Interviewer: The target is a MarR family winged helix-turn-helix transcriptional regulator from Bacteroidota.

Target sequence: MNSPFNLQQQNNKIEYKIVVALERISESFKVLLRDESKKYSLSPIQIQILIFLNYHLENKCKISHLAQEFNMTKATISESVKLLFLRGLVHKSVELNDLRSYNLKLTIEGESICKKLENFTYPIENSIGKFSKNIKEEVLLALL

Starting minibinder: SIIAKIYAAIAELFLIIAVARAGDDGEEVIDEILDVAEDNLKSRMSDEDLKEYLAELRETGEEVIEEKRERRRQ

This is the structural model for those sequences.
Amino acid sequence: MNSPFNLQQQNNKIEYKIVVALERISESFKVLLRDESKKYSLSPIQIQILIFLNYHLENKCKISHLAQEFNMTKATISESVKLLFLRGLVHKSVELNDLRSYNLKLTIEGESICKKLENFTYPIENSIGKFSKNIKEEVLLALL
Amino acid sequence: SIIAKIYAAIAELFLIIAVARAGDDGEEVIDEILDVAEDNLKSRMSDEDLKEYLAELRETGEEVIEEKRERRRQ
């Protein structure tokens, strides 16, 4: 499948090759995330929210933190989280010193889904790990 | 499979960047990346599709080397 940036054969410049490669990675990851979300009847952003909470179990996480993390409005994040509450995957945790707001925490069922989601991320990390240290460092340096 | 497509896209990005940043060892970098790409993909596509993909990946690396040479001449 050709990306929308790769329509002209005379665009052989290294910079354009990098843009095309990044677009292919992004599109492929979107497909992967969509396919994974269908297994659980969740949207892609809802899967990403579960993963984020799982990596930040010791942190206080509010709607505003998710909105900042995912570059979305609080209203959009709140709607996404609503299903997670209804499905019993996330629950509210209210601090005694601040009853006006709540933290988001995974339930046991939410943690169980995140455990299953490791099967989707590990193969990608492993494939990158097979490249030599020098190659990985050069690529990382270029992407920072 | 989508996993194979992601592996292939990652190998392509790594190739372009690493070859672009290589000195005189661009061909050696191409060889290293093709070896990893083959190892990652051999269980995820047919031998014929893999052979075709690796040939395309090598061609991309050679184009990067040639463009670097062209820029030096200007």

Designer: All structures and binding effects here are computed, and would need experiments to confirm them.

Interviewer: What happens when the binder takes A9S and I17L?

Designer: Predicted binding is improved, and this mutant becomes the incumbent. Both mutations lie in helix 1. Serine keeps alanine's place against target R24 and I25, while leucine, like isoleucine, meets target I18, V139, A142 and L143. Binder R21 also gains contact with target A142. Leucine may fit that hydrophobic patch better, but either mutation could be responsible.

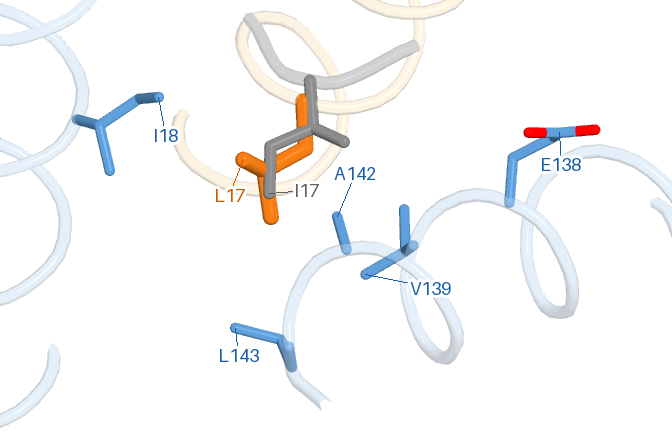
I17L, with the old side chain gray, the new one orange, and target I18, V139, A142 and L143 blue. Dashes in these pictures mark polar contacts in a single prediction; the text follows the consensus of the predictions, so the two can differ.

Interviewer: What about I10L with L13K?

Designer: The pair is predicted to be strongly deleterious. In the incumbent, helix 1 sets I10 against target I25 and I128, and L13 against target A21, L22 and I25. The mutant cannot be placed reliably, so the cost of burying lysine's charge is only a plausible explanation.

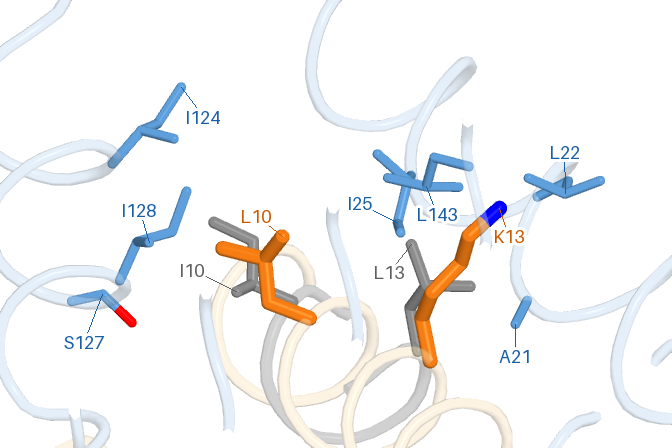
L13K and I10L, with target A21, L22, I25 and I128.

Interviewer: And S9L with R71Y?

Designer: That combination is computed to be unfavorable. Leucine touches target R24 and I25 as serine does, but in helix 3, tyrosine gives up arginine's salt bridge to target E15 and finds no lasting partner. Losing that charge pair may be the cost.

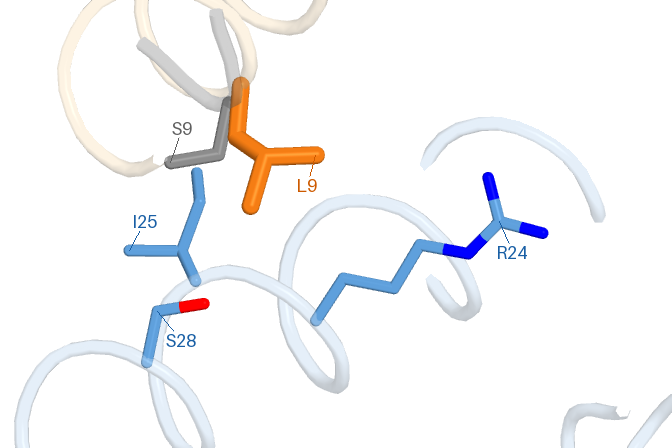
S9L, with target R24, I25 and S28.

Interviewer: How do I3M and R44L fare?

Designer: They are predicted to be beneficial, and both are carried forward. Binder I3 only grazes target L32, while the longer methionine also brushes P123 and I124. Binder S9 gains a hydrogen bond to target S28. Loop position 44 has no stable contact either way, and these small changes don't reveal which mutation matters.

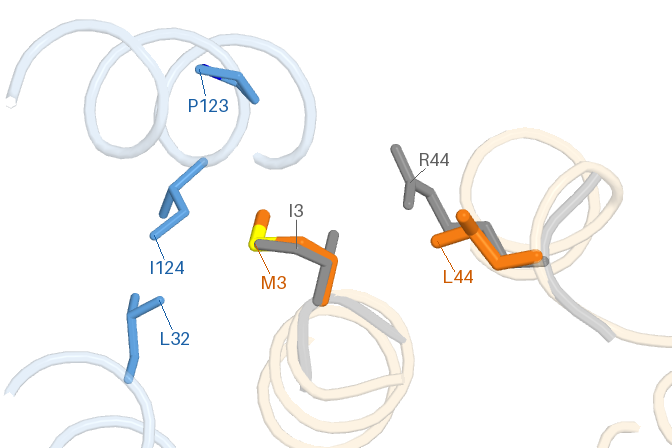
I3M and R44L, with target L32, P123 and I124.

Interviewer: What do I10Y and N40W do?

Designer: Predicted binding is greatly reduced. Tyrosine extends isoleucine's contact with target I128 to I25 and I124. In helix 2, tryptophan still engages target S127 and reaches F131, but loses asparagine's hydrogen bond to K130. Binder I6 also leaves target F29, suggesting that the added bulk disturbs neighboring packing.

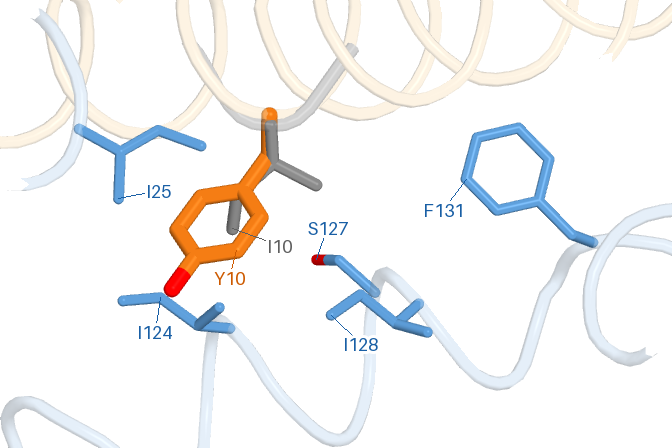
I10Y, with target I25, I124 and I128.

Interviewer: What about L13W with E70A?

Designer: This mutant is computed to be unfavorable. Tryptophan keeps target A21 and I25 but trades L22 for L143, which binder L17 no longer touches. Position 70, in helix 3, has no settled contact before or after, so I suspect the large ring crowds its neighbor.

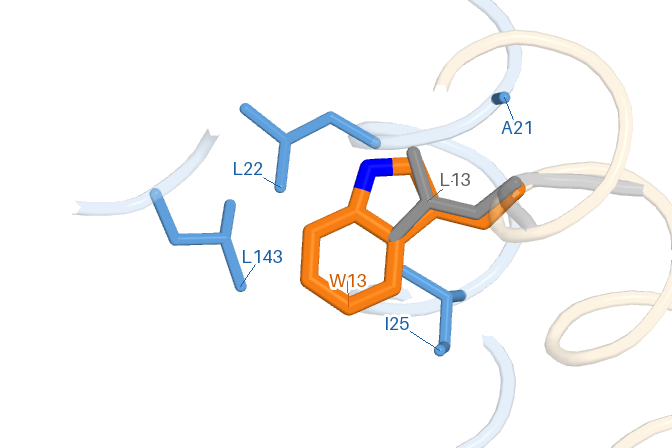
L13W, with target A21, L22, I25 and L143.

Interviewer: And I10K with E67F?

Designer: They are predicted to be highly deleterious, and no dependable bound arrangement emerges. The incumbent's I10 rests on target I128, and its E67, in helix 3, on target I14. Lysine probably suits the nonpolar site poorly, though phenylalanine may contribute.

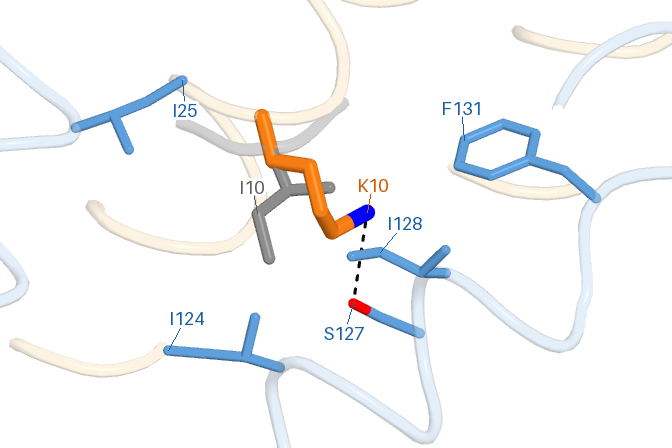
I10K, with target I25, I124, I128 and F131.

Interviewer: Suppose L13W comes with E70D.

Designer: Predicted binding is reduced here too. Tryptophan touches target A21 and L143, giving up leucine's L22 and I25, and binder L17 again loses target L143. Aspartate at 70 stays unengaged. The same outcome with different companions points toward tryptophan as the problem.

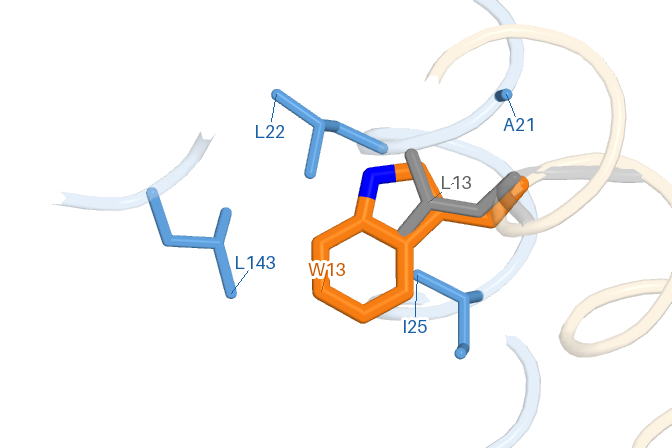
L13W, alongside target A21, L22, I25 and L143.

Interviewer: What comes of F14V and T60E?

Designer: The pair is predicted to be neutral, so the incumbent stays. In helix 1, valine retains target F131 and V139 but lacks phenylalanine's reach to I128. In helix 3, glutamate lies against target K17 as threonine does, without forming a salt bridge. The ring at 14 appears dispensable, unless the mutations offset each other.

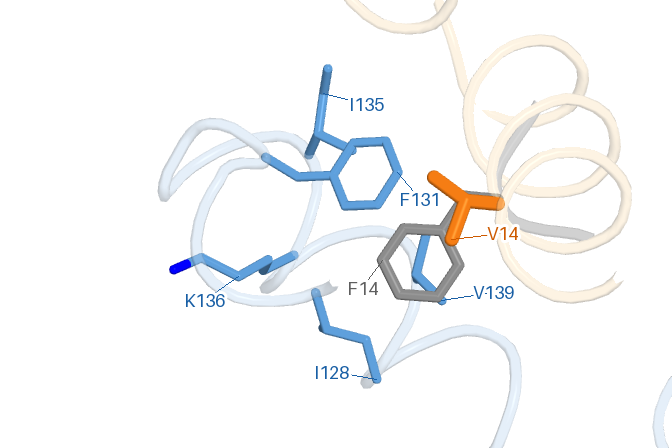
F14V, with target I128, F131 and V139.

Interviewer: How about L17E with E63D?

Designer: That is computed to be very unfavorable. Glutamate at 17 keeps target I18 but loses V139, A142 and L143, as might be expected of a charge facing a greasy patch. In helix 3, the shorter aspartate loses the salt bridge to target K17 and merely skims N12. Either loss could matter.

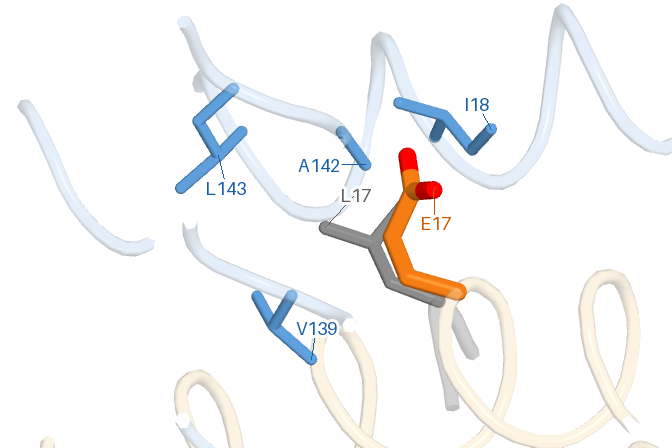
L17E, with target I18, V139, A142 and L143.

Interviewer: And I33Y with E67Q?

Designer: Predicted binding is sharply reduced. In helix 2, isoleucine spans target F131 and I135, whereas tyrosine holds only F131. Glutamine keeps target I14 and adds hydrogen bonds to the backbone there and at K13. Yet binder I2 and I6 both leave target S28, so the binder may shift in a way those bonds cannot repay.

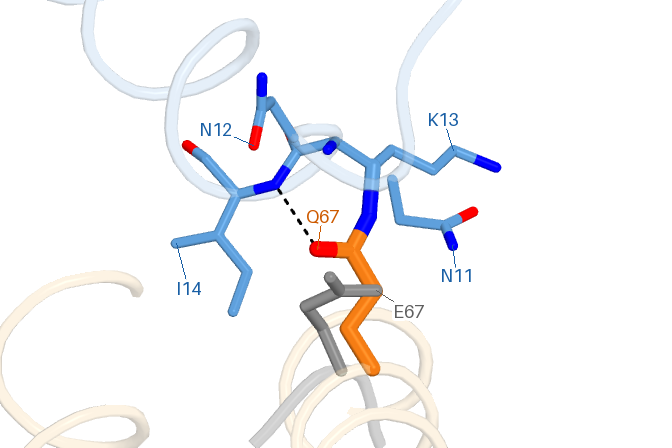
E67Q, with target N12, K13 and I14.

Interviewer: What is the effect of Y7E and F14L?

Designer: Together they are predicted to be deleterious. In helix 1, glutamate replaces tyrosine's packing against target S127 with a hydrogen bond. Leucine keeps target F131 and V139 but loses I128. Valine loses that same contact in a neutral mutant, which makes removing the ring at 7 the likelier cause.

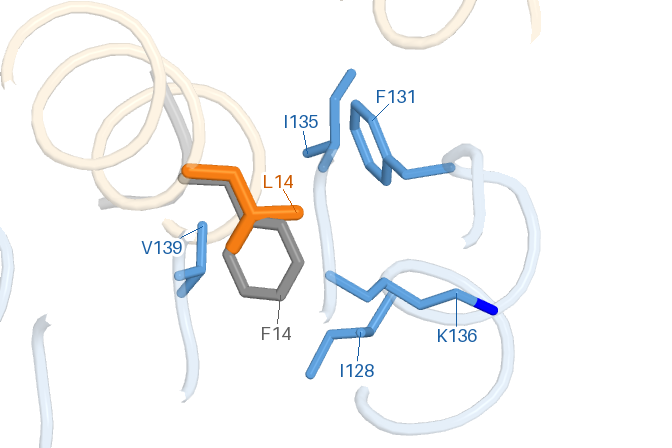
F14L, with target I128, F131 and V139.

Interviewer: Then what about Y7F with R21N?

Designer: Predicted binding is essentially unchanged, and neither is kept. Phenylalanine holds target S127 and adds P123 and I124. Farther along helix 1, asparagine hardly reaches target E138, giving up arginine's salt bridge and backbone hydrogen bond there. A gain and a loss may be cancelling.

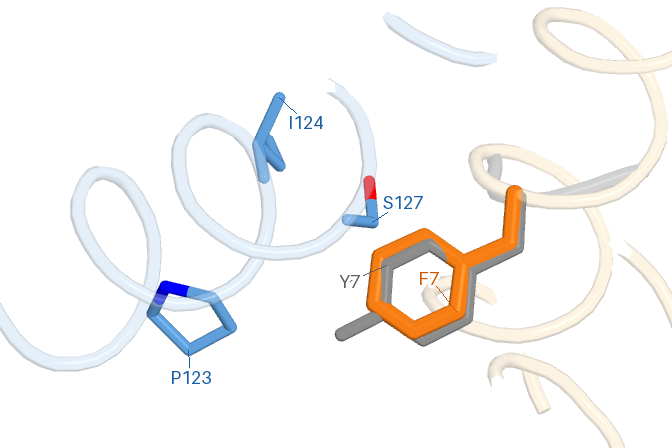
Y7F, with target P123, I124 and S127.

Interviewer: How does L13I with R71W compare?

Designer: It is computed to be strongly unfavorable. Isoleucine keeps leucine's partners, target A21, L22 and I25, although its branching could alter the fit. Tryptophan loses the salt bridge to target E15, and binder E67 now sits near that like charge. Binder V64 also leaves target K17, so helix 3 may be less well anchored.

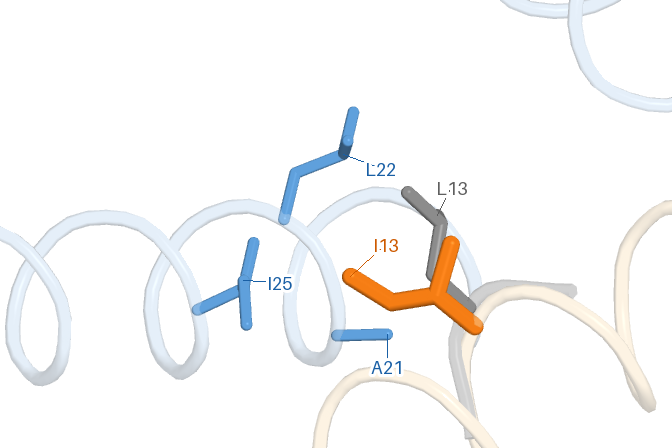
L13I, with target A21, L22 and I25.

Interviewer: What about I2K and I6L?

Designer: These are computed to be favorable, giving a new incumbent. At the start of helix 1, lysine gives up target S28, keeps V31 and L32, and adds a salt bridge to D35. Leucine preserves isoleucine's contacts with target S28, F29, L32 and I124. Lysine's nonpolar stem and charged tip plausibly suit this edge, though its effect isn't isolated.

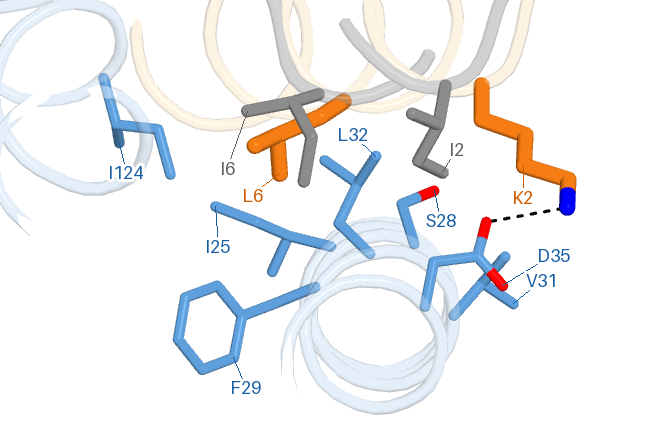
I6L and I2K, with target S28, F29, V31, L32 and D35.

Interviewer: And S9L with V64I?

Designer: The mutant is predicted to be neutral and is not adopted. Position 9 still meets target R24 and I25, and position 64, in helix 3, still meets target I14 and K17. The larger side chains find no new partners, while binder L6 loses target S28 and F29.

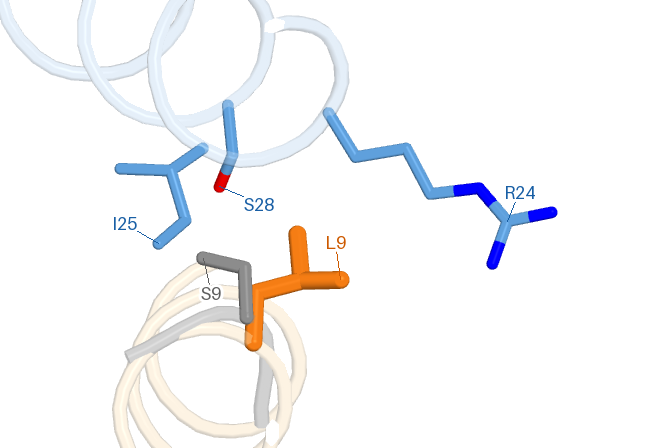
S9L, beside target R24, I25 and S28.

Interviewer: What if S9L comes with T60I?

Designer: Predicted binding is again about unchanged, so the incumbent stands. Leucine keeps target R24 and I25, and isoleucine keeps K17. Binder L6 loses the same contacts as before, and binder E12 loses its salt bridge to target R24. Leucine at 9 seems tolerated, which casts further suspicion on R71Y in the earlier pairing.

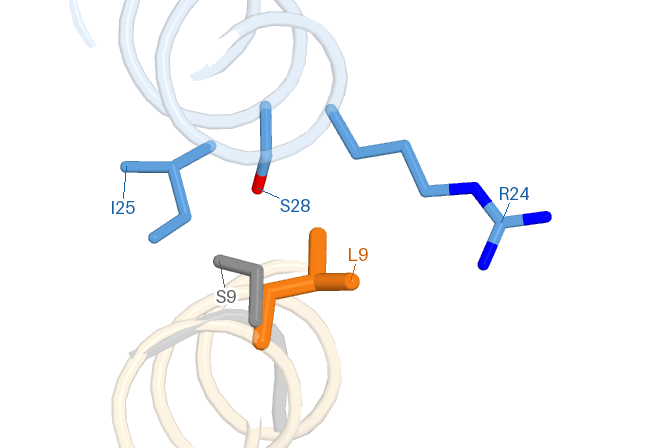
S9L, shown with target R24, I25 and S28.

Interviewer: What do L6M and E12D give?

Designer: They are predicted to be deleterious. Methionine keeps leucine's partners and adds target I25. Aspartate, also in helix 1, preserves the salt bridge to target R24 but no longer reaches A21. Binder E67 loses contact with target K13 and its hydrogen bond to the I14 backbone. The contacts don't identify a clear cause.

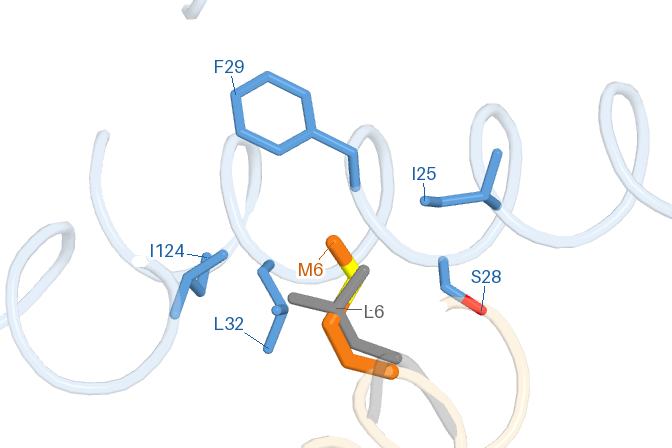
L6M, with target I25, S28, F29, L32 and I124.

Interviewer: Which design is best overall?

Designer: The incumbent carrying I2K, I3M, I6L, A9S, I17L and R44L. Its predicted binding is greatly improved over the start, and its interface is modelled with confidence.

Final sequence: SKMAKLYASIAELFLILAVARAGDDGEEVIDEILDVAEDNLKSLMSDEDLKEYLAELRETGEEVIEEKRERRRQ

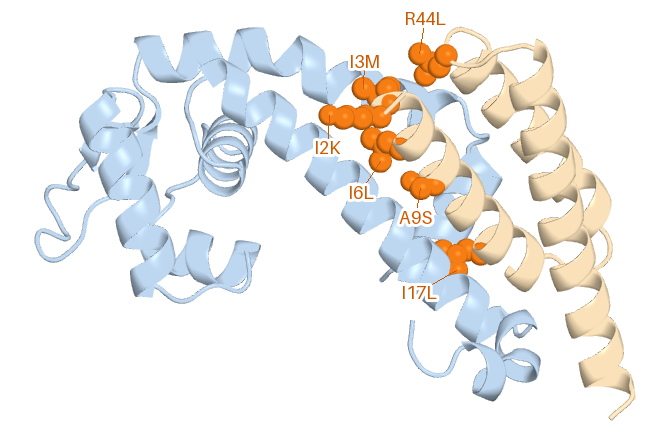
The final complex, with the target pale blue, the binder pale orange, and side chains that differ from the start as orange spheres.

Interviewer: So what does this target want from a binder?

Designer: The predictions favor medium-sized aliphatic side chains along helix 1: L6 against target F29, L32 and I124, I10 against target I25 and I128, L13 against target A21 and L22, and L17 against target I18, V139, A142 and L143. An aromatic ring at binder position 7 also seems useful. Helix 2 supports this face with I33 on target F131 and I135, and N40 hydrogen bonding to target S127 and K130.

Around that core, they favor long, complementary charged side chains: binder K2, E12, R21, E63 and R71 pair with target D35, R24, E138, K17 and E15, respectively, although the bridges from 12 and 21 are each lost in a neutral mutant. Binder positions 9, 14, 60 and 64 appear more tolerant.

Because the mutations come in pairs, individual preferences remain inferences. With that caution, the predictions argue against charges at 10, 13 or 17, large aromatics at 10, 13, 33 or 40, and exchanging arginine at 71 for an aromatic ring.